Designing a minibinder against a DUF985 domain-containing protein

Our target is a DUF985 domain-containing protein from Gammaproteobacteria: MKKEGLDTNKPDAQAIVAALNLEPHMEGGFYRRTFQADHRAMVETEGGRRYLLTSIYYLLTEDSPIGHFHLNQSDIVHYYHLGDPIQYSLIFPDGSLKTVVMGSDVIAGQCLQLHVPGGVWKASQLMDGAAGYGLISEAVAPGFDYADMELGARRKLGEMFPEHSELFEKLTAD

Our starting binder is: HLTRAERQFLDAARFYARRQLAKGGGRLSAAQQAEIIRHIRRRLEEDEFTRAQQEMLLALVREVFQ

The predicted pose of the binder on its target:
């Protein structure tokens, strides 16, 4: 059966990747840096100089559905755009776990914006749904630099937060 | 001896490369390896690594494929 001229309307994940010119993210998902504040003076931090702000698109898909646990020293505000909901797991320095669902159903309590403070471990997971992807943006202030981030190793996180070991089995990169 | 930025980048890049290797059943063609390295190189260029840092870090990432 021929589908020519009958294709309808819902973009799949690859159409979103192409339309937004996204690339694989090393921590999982897809991304593109959309802004860096190179028109302003850099800010001083303990780890060196940084742009005032950087931002990205970030996309999770069915074949790359996990943004694996990592930490950043900067504050990050996440903005939900479209697709299926995305669950965030946040572990604070005291070991407490907060779970937040980002998505469009604000009446049901899904969040359109999420602030993750510097020093908080975060991971994200695409939830099941009709779209097969979830799209957000992240604004990072001070701007992103690899010196400020750390990818979460299963052993290290399990030693730091033994009460969350099952979570790390699913959501660490190793 | 690696700077902190280099170490954190390398950890992420090795994870990515190992995940691609696992998706390929433990082996990747030369073309697949080159594509992975091209993506990692673009990230290095975006994140203010010098050309010398880029070549050193890419060499370390390529060891995942051996």
């Amino acid at each position: 059966m021929k589908k020519e001229g009958l294709d309808t309307n819902k973009p799949d994940a690859q159409a979103i990747v192409a339309a937004l010119n996204l690339e694989p993210h090393m921590e999982g998902g897809f991304y593109r840096r959309t802004f860096q504040a190179d028109h302003r003076a850099m800010v001083e931090t303990e780890g060196g100089r940084r742009y005032l702000l950087t931002s990205i698109y970030y996309l999770l898909t069915e074949d790359s559905p996990i943004g694996h646990f990592h930490l950043n020293q900067s504050d990050i505000v996440h903005y939900y755009h479209l697709g299926d909901p995305i669950q965030y797991s946040l572990i604070f320095p005291d070991g407490s776990l907060k779970t937040v669902v980002m998505g469009s159903d604000v009446i049901a309590g899904q969040c359109l914006q999420l602030h993750v403070p510097g020093g908080v471990w975060k991971a994200s997971q695409l939830m099941d749904g009709a779209a097969g992807y979830g799209l957000i943006s992240e604004a990072v202030a001070p701007g992103f630099d690899y010196a400020d981030m750390e990818l979460g190793a299963r052993r290290k996180l399990g030693e730091m937060f033994p009460e969350h070991s099952e979570l790390f089995e699913k959501l660490t990169a190793d | 001896h690696l700077t902190r930025a280099e170490r954190q980048f390398l950890d992420a890049a090795r994870f990515y490369a190992r995940r691609q290797l696992a998706k390929g059943g433990g082996r990747l063609s030369a073309a697949q390896q080159a594509e992975i390295i091209r993506h990692i190189r673009r990230r290095l260029e975006e994140d203010e690594f010098t050309r010398a840092q880029q070549e050193m870090l890419l060499a370390l990432v390529r060891e995942v494929f051996q």

Every structure and every effect of a sequence change is computed rather than measured.

We begin with the binder substitutions Ala5→Arg and Ala12→Gln, in the first helix. Ala5 rests against target Tyr146 and Ala147, and Ala12 against target Met26. The prediction: a worse binder. Arg5 forms a salt bridge with target Asp145 but leaves Tyr146, while Gln12 reaches more of the target. These sites may suit small side chains. We keep the starting design.

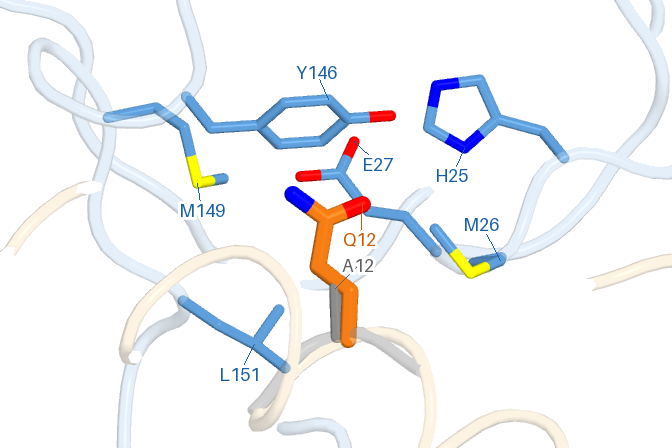
Ala12→Gln, with the old side chain gray, the new one orange, and target residues including Met26, Glu27 and Leu151 blue. The close-ups each come from a single predicted structure, whose polar contacts are dashed; the text follows the consensus of the predictions, so the two can differ.

Step two combines Gln8→Gly, Ala12→Tyr and Arg43→Trp. Gln8 touches target Tyr146, Met149 and Glu150, Ala12 touches target Met26, and Arg43, in the second helix, hydrogen-bonds to target Tyr31 and Tyr146. The result is expected to be a far worse binder. No reliable complex emerges, though glycine may weaken the helix and the rings may not fit.

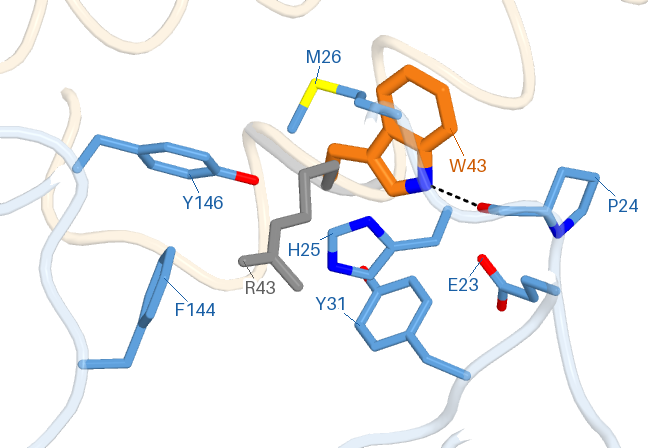
Arg43→Trp near target Met26, Tyr31 and Tyr146.

Step three tries Gln8→Asn and Phe9→Met. Both old residues touch target Tyr146, and Phe9 also covers target Met26. This pair is predicted to favor binding, and becomes the running best. Asn8 hydrogen-bonds to the target backbone at Tyr146 and Met149, while Met9 stays against target Tyr146. The shorter amide seems well placed for that backbone, but either substitution could be responsible.

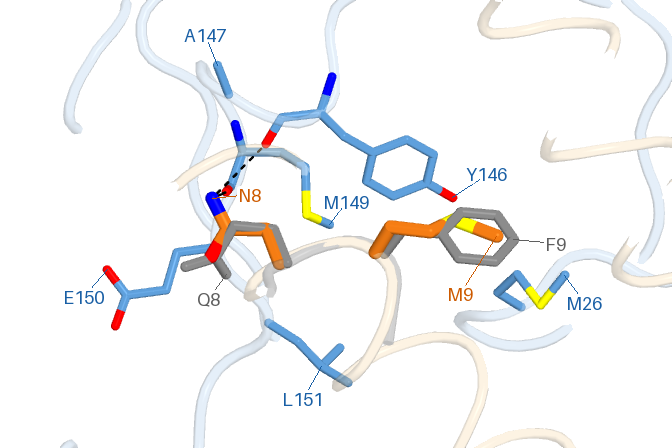
Gln8→Asn and Phe9→Met beside target Met26, Tyr146 and Met149.

Next come Arg4→Asn, Ala13→Trp and Arg43→Met. Arg4 lies against target Ala147, Ala13 grazes target Met26, and Arg43 meets target Met26, Tyr31 and Tyr146. This form is modelled to grip far less tightly. The binder shifts, with Trp13 on target Met26, Met43 on target Glu23 and Tyr31, and Asn4 without a lasting partner. Perhaps the bulky tryptophan displaces it.

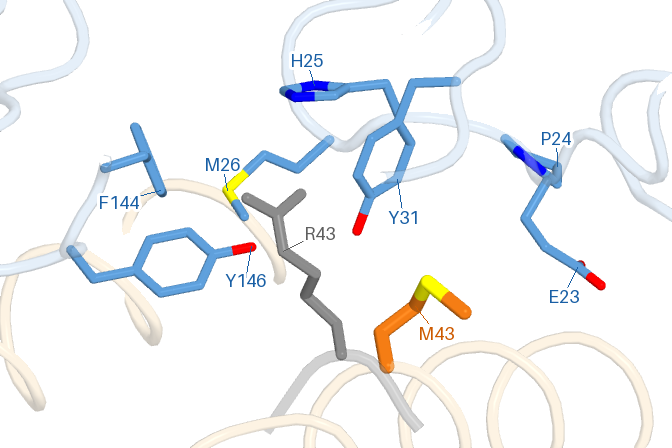
Arg43→Met among target Glu23, Met26, Tyr31 and Tyr146.

Step five makes His39→Val and Asp47→Asn in the second helix. His39 hydrogen-bonds to target Glu23 and the Pro24 backbone, and Asp47 forms a salt bridge with target Arg33. If tested, the pair is expected to come out ahead of the running best, so we carry it forward. Val39 sits against target Pro24, and Asn47 against target Phe144 and Tyr146. Valine plausibly suits the nonpolar proline ring, and a neutral amide may be easier than a charge to bury beside aromatic rings.

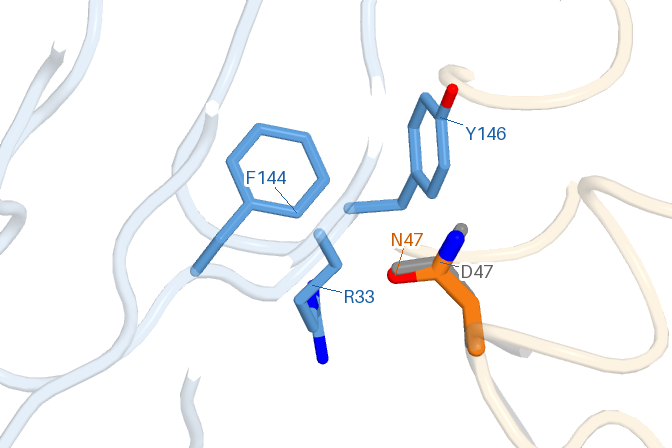
Asp47→Asn with target Arg33, Phe144 and Tyr146.

Step six brings Met9→Ala, Arg43→Met and Glu46→Val. Met9 and Arg43 both touch target Met26 and Tyr146. Arg43 and Glu46 hydrogen-bond to target Tyr31, and Glu46 pairs with target Arg33. According to the prediction, the binder becomes better at holding the target, and we keep all three. Ala9 meets target Tyr146, Met43 lies across target Met26 and Tyr146, and Val46 leans on target Arg33. Nonpolar packing may outweigh the lost polar bonds, although we cannot separate the contributions.

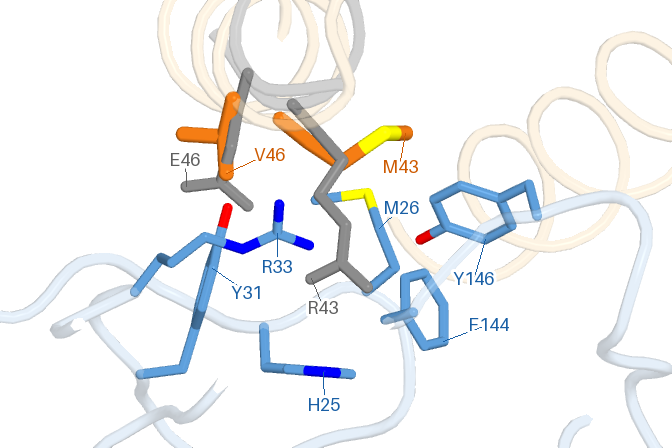
Arg43→Met and Glu46→Val facing target Met26, Tyr31, Arg33 and Tyr146.

Now consider Ala12→Leu, Phe15→Ser and Val39→Met. Ala12 touches target Met26, Phe15 spans target Met26, Glu27, His68 and Ala173, and Val39 meets target Pro24. The computed verdict: a far worse binder. Leu12 gains neighbors and Met39 keeps its partner, but Ser15 hardly reaches the target, and binder Arg38 loses its salt bridge to target Glu23. Removing the broad aromatic ring is one likely cost.

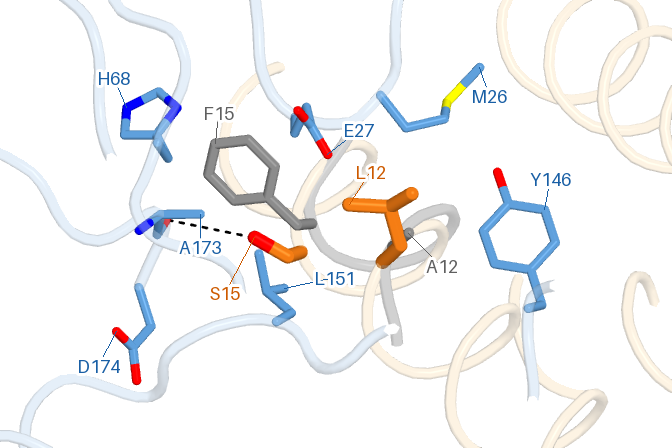
Phe15→Ser and Ala12→Leu near target Met26, Glu27, His68 and Leu151.

Step eight tries Asn8→Gln, Ala12→Trp and Val46→Ser. Asn8 bonds to the target backbone at Tyr146 and Met149, Ala12 touches target Met26, and Val46 touches target Arg33. We expect a far worse binder from this combination. Gln8 bonds to the backbone of target Leu151 instead, and Ser46 only skims its partner. Trp12 spreads widely, apparently crowding binder Phe15 off target Met26 and Glu27.

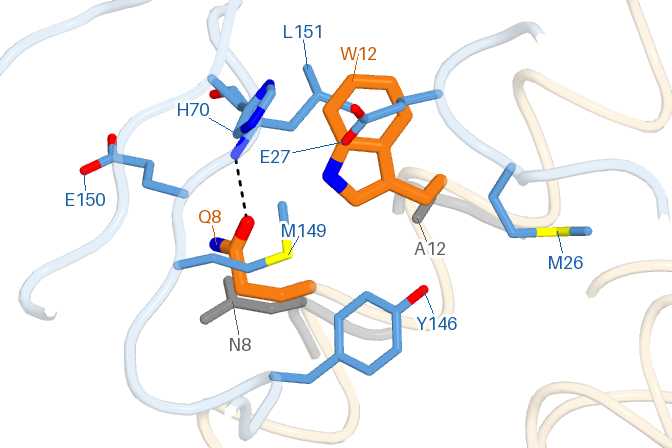
Ala12→Trp and Asn8→Gln among target Met26, Tyr146, Met149 and Leu151.

Step nine pairs Ala9→Tyr with Tyr16→Ile. Ala9 faces target Tyr146, and Tyr16 covers target Pro24 and Met26. These substitutions are predicted to disfavor binding strongly. The binder cannot be placed with confidence, so we have no new contacts to explain the result.

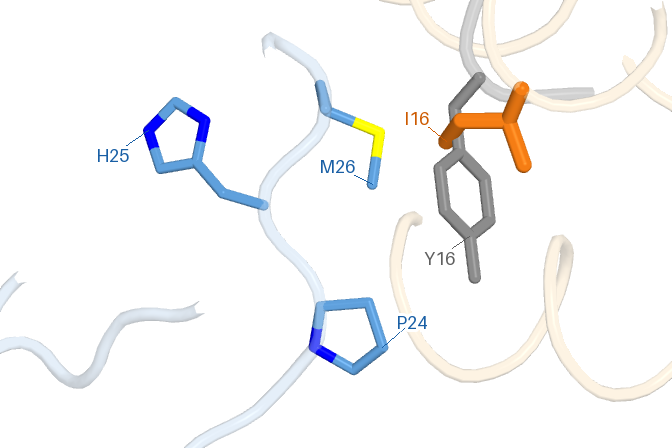
Tyr16→Ile, laid onto the running best's pose, beside target Pro24, His25 and Met26.

Step ten makes Ala5→Phe and Ala9→Val. Both alanines touch target Tyr146, and Ala5 also touches target Ala147. The modelled grip of this form is far looser. Both new residues retain those partners, and Phe5 adds target Asp145, but binder Asn8 and Phe15 lose some packing. Extra bulk may keep the first helix from seating closely.

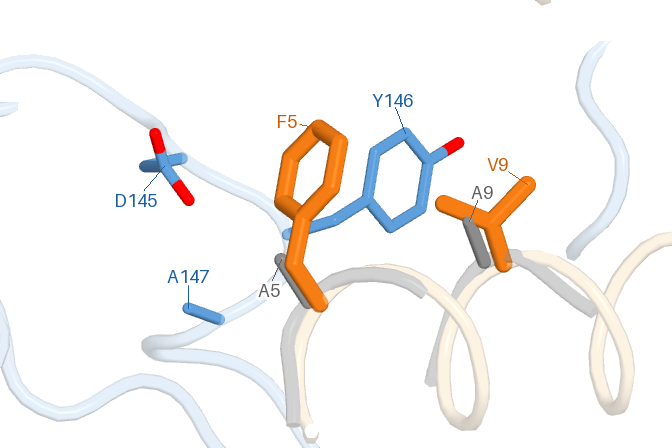
Ala5→Phe and Ala9→Val against target Asp145, Tyr146 and Ala147.

Next are Val46→Ile and Glu48→Val. Val46 touches target Arg33, while Glu48, in the following loop, hydrogen-bonds to target Gln36 and Tyr51. In a test, this variant is predicted to fall far behind the running best. Ile46 adds contact with target Tyr31, but Val48 merely brushes target Asp145. Valine's side chain cannot replace those hydrogen bonds, which probably contributes.

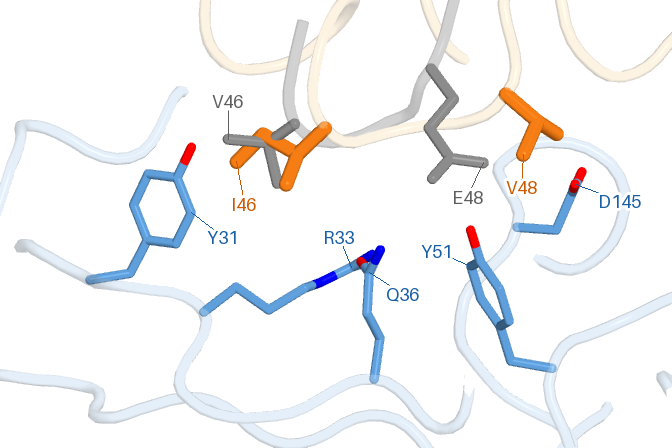
Val46→Ile and Glu48→Val with target Tyr31, Arg33, Gln36 and Tyr51.

Step twelve combines Phe15→Ser and Arg42→His. Phe15 covers the patch around target Met26 and His68, and Arg42 lies against target Glu23. By the prediction, the binder becomes far worse at holding the target. It changes position, bringing Ser15 to target Glu23 and His42 to target Ala147. Both Ser15 variants fare badly, suggesting that the ring helps anchor the helix.

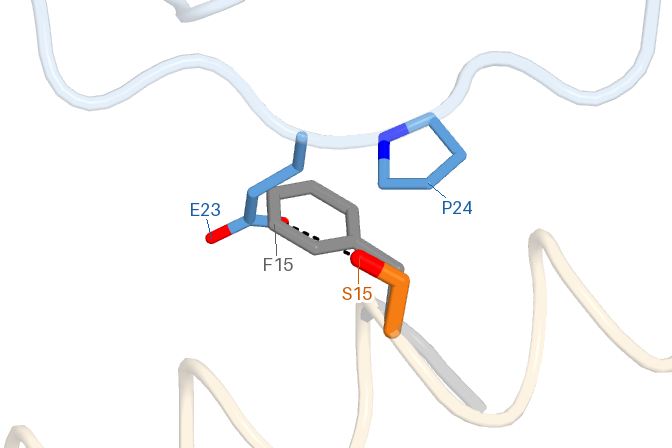
Phe15→Ser near target Glu23 and Pro24, with the old binder laid onto the new pose.

Step thirteen tries Arg38→Tyr and Val39→Met. Arg38 forms a salt bridge with target Glu23, and Val39 touches target Pro24. The prediction: a far worse binder. No dependable arrangement is found, so the lost charge pairing is only a possible explanation.

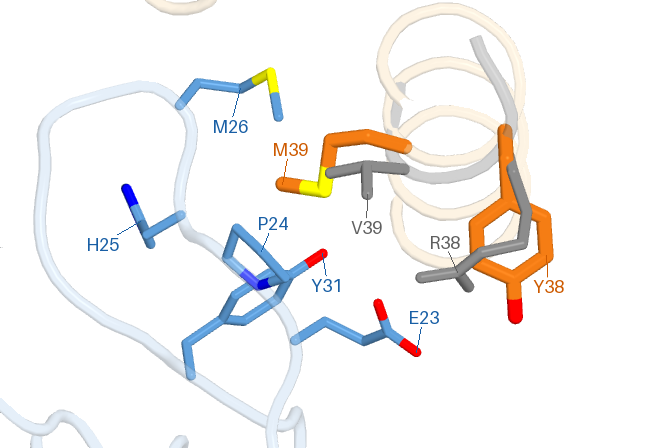
Val39→Met and Arg38→Tyr, laid onto the running best's pose, near target Glu23 and Pro24.

Step fourteen makes Asp11→Glu and Phe49→Tyr. Asp11 grazes target Leu151, and Phe49, in the loop, rests on target Tyr146. This is expected to be a worse binder. The new residues keep the same partners, so their own contacts do not explain it. Elsewhere, binder Ala12 and Phe15 slip off target Met26.

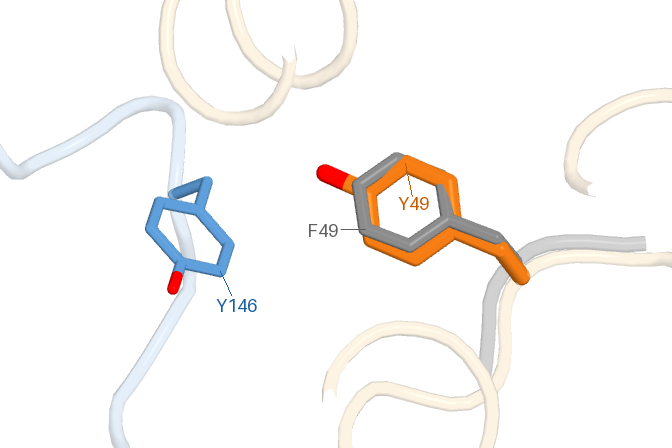
Phe49→Tyr beside target Tyr146.

Now take Ala9→Phe and Val46→Glu, which restore starting residues. Ala9 touches target Tyr146, and Val46 touches target Arg33. Together the substitutions are computed to disfavor binding. Phe9 adds target Met26 and Glu46 hydrogen-bonds to target Tyr31, but binder Phe15 leaves target Met26 and Glu27. The local gains may come at the expense of the wider fit.

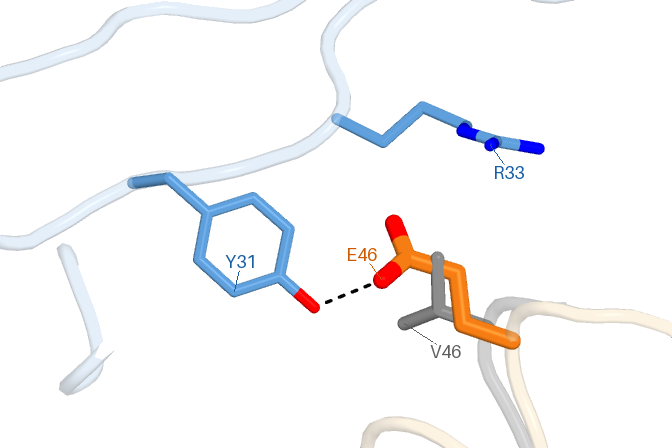
Val46→Glu with target Tyr31 and Arg33.

Step sixteen pairs Phe15→Trp with Arg38→Phe. Phe15 spans target Met26, Glu27, His68 and Ala173, and Arg38 pairs with target Glu23. This form is predicted to grip less tightly. Trp15 moves toward target Leu151 and Asp174, and Phe38 finds no stable contact, although binder Arg42 takes over the salt bridge. The larger ring may not fit where phenylalanine sits.

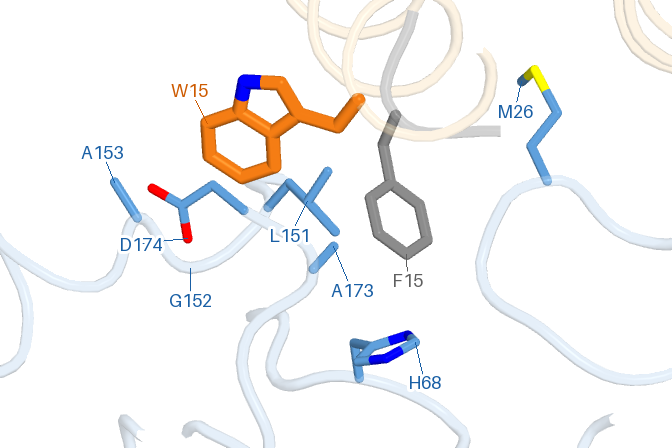
Phe15→Trp among target Met26, His68, Leu151, Ala173 and Asp174.

Step seventeen tries Ala9→Ser and Tyr16→Leu. Ala9 meets target Tyr146, and Tyr16 lies over target Pro24 and Met26. If tested, the pair is expected to trail the running best by a wide margin. The binder shifts, Ser9 has no consistent partner, and Leu16 keeps only target Met26. Serine may be too polar here, and leucine too short to replace the ring.

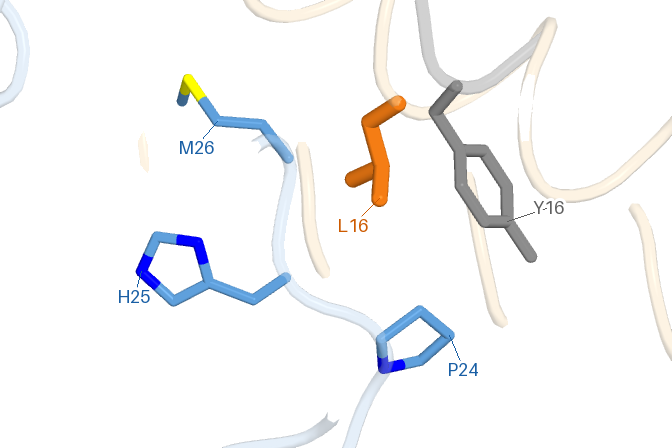
Tyr16→Leu beside target Pro24, His25 and Met26.

Step eighteen combines Val39→Trp and Phe49→Val. Val39 touches target Pro24, and Phe49 touches target Tyr146. According to the prediction, the binder is far worse at holding the target. Its placement is uncertain, so crowding at one site and lost aromatic packing at the other remain guesses.

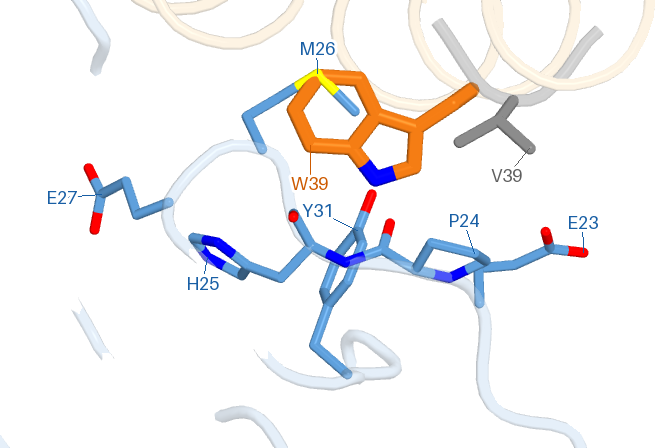
Val39→Trp, laid onto the running best's pose, near target Glu23, Pro24 and Met26.

The overall best is therefore the design from step six, predicted to bind far better than the start through a confidently modelled interface. It carries Gln8→Asn, Phe9→Ala, His39→Val, Arg43→Met, Glu46→Val and Asp47→Asn.

Here is its sequence: HLTRAERNALDAARFYARRQLAKGGGRLSAAQQAEIIRVIRRMLEVNEFTRAQQEMLLALVREVFQ

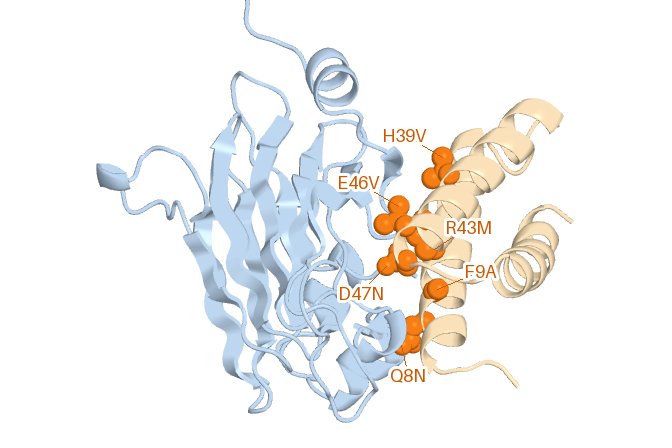
The final complex, with the target pale blue, the binder pale orange, and side chains that differ from the start as orange spheres.

So what does this target want? Because substitutions always come in groups, each preference is an inference. The predictions favor close, largely nonpolar packing around target Met26 and Tyr146. On the binder's first helix, that means alanines at 5, 9 and 12, an asparagine at 8 to bond with the target backbone, and the rings of Phe15 and Tyr16. On the second helix, they favor nonpolar Val39, Met43 and Val46 with neutral Asn47, followed by Phe49 in the loop. Polar partners complete the fit: binder Arg38 for target Glu23, and binder Glu48 for target Gln36 and Tyr51.

The predictions argue against enlarging those alanines or Val39, removing the binder's aromatic rings, or giving up those polar partners. A side chain that touches more of the target can still belong to a poorer design when its neighbors lose their places.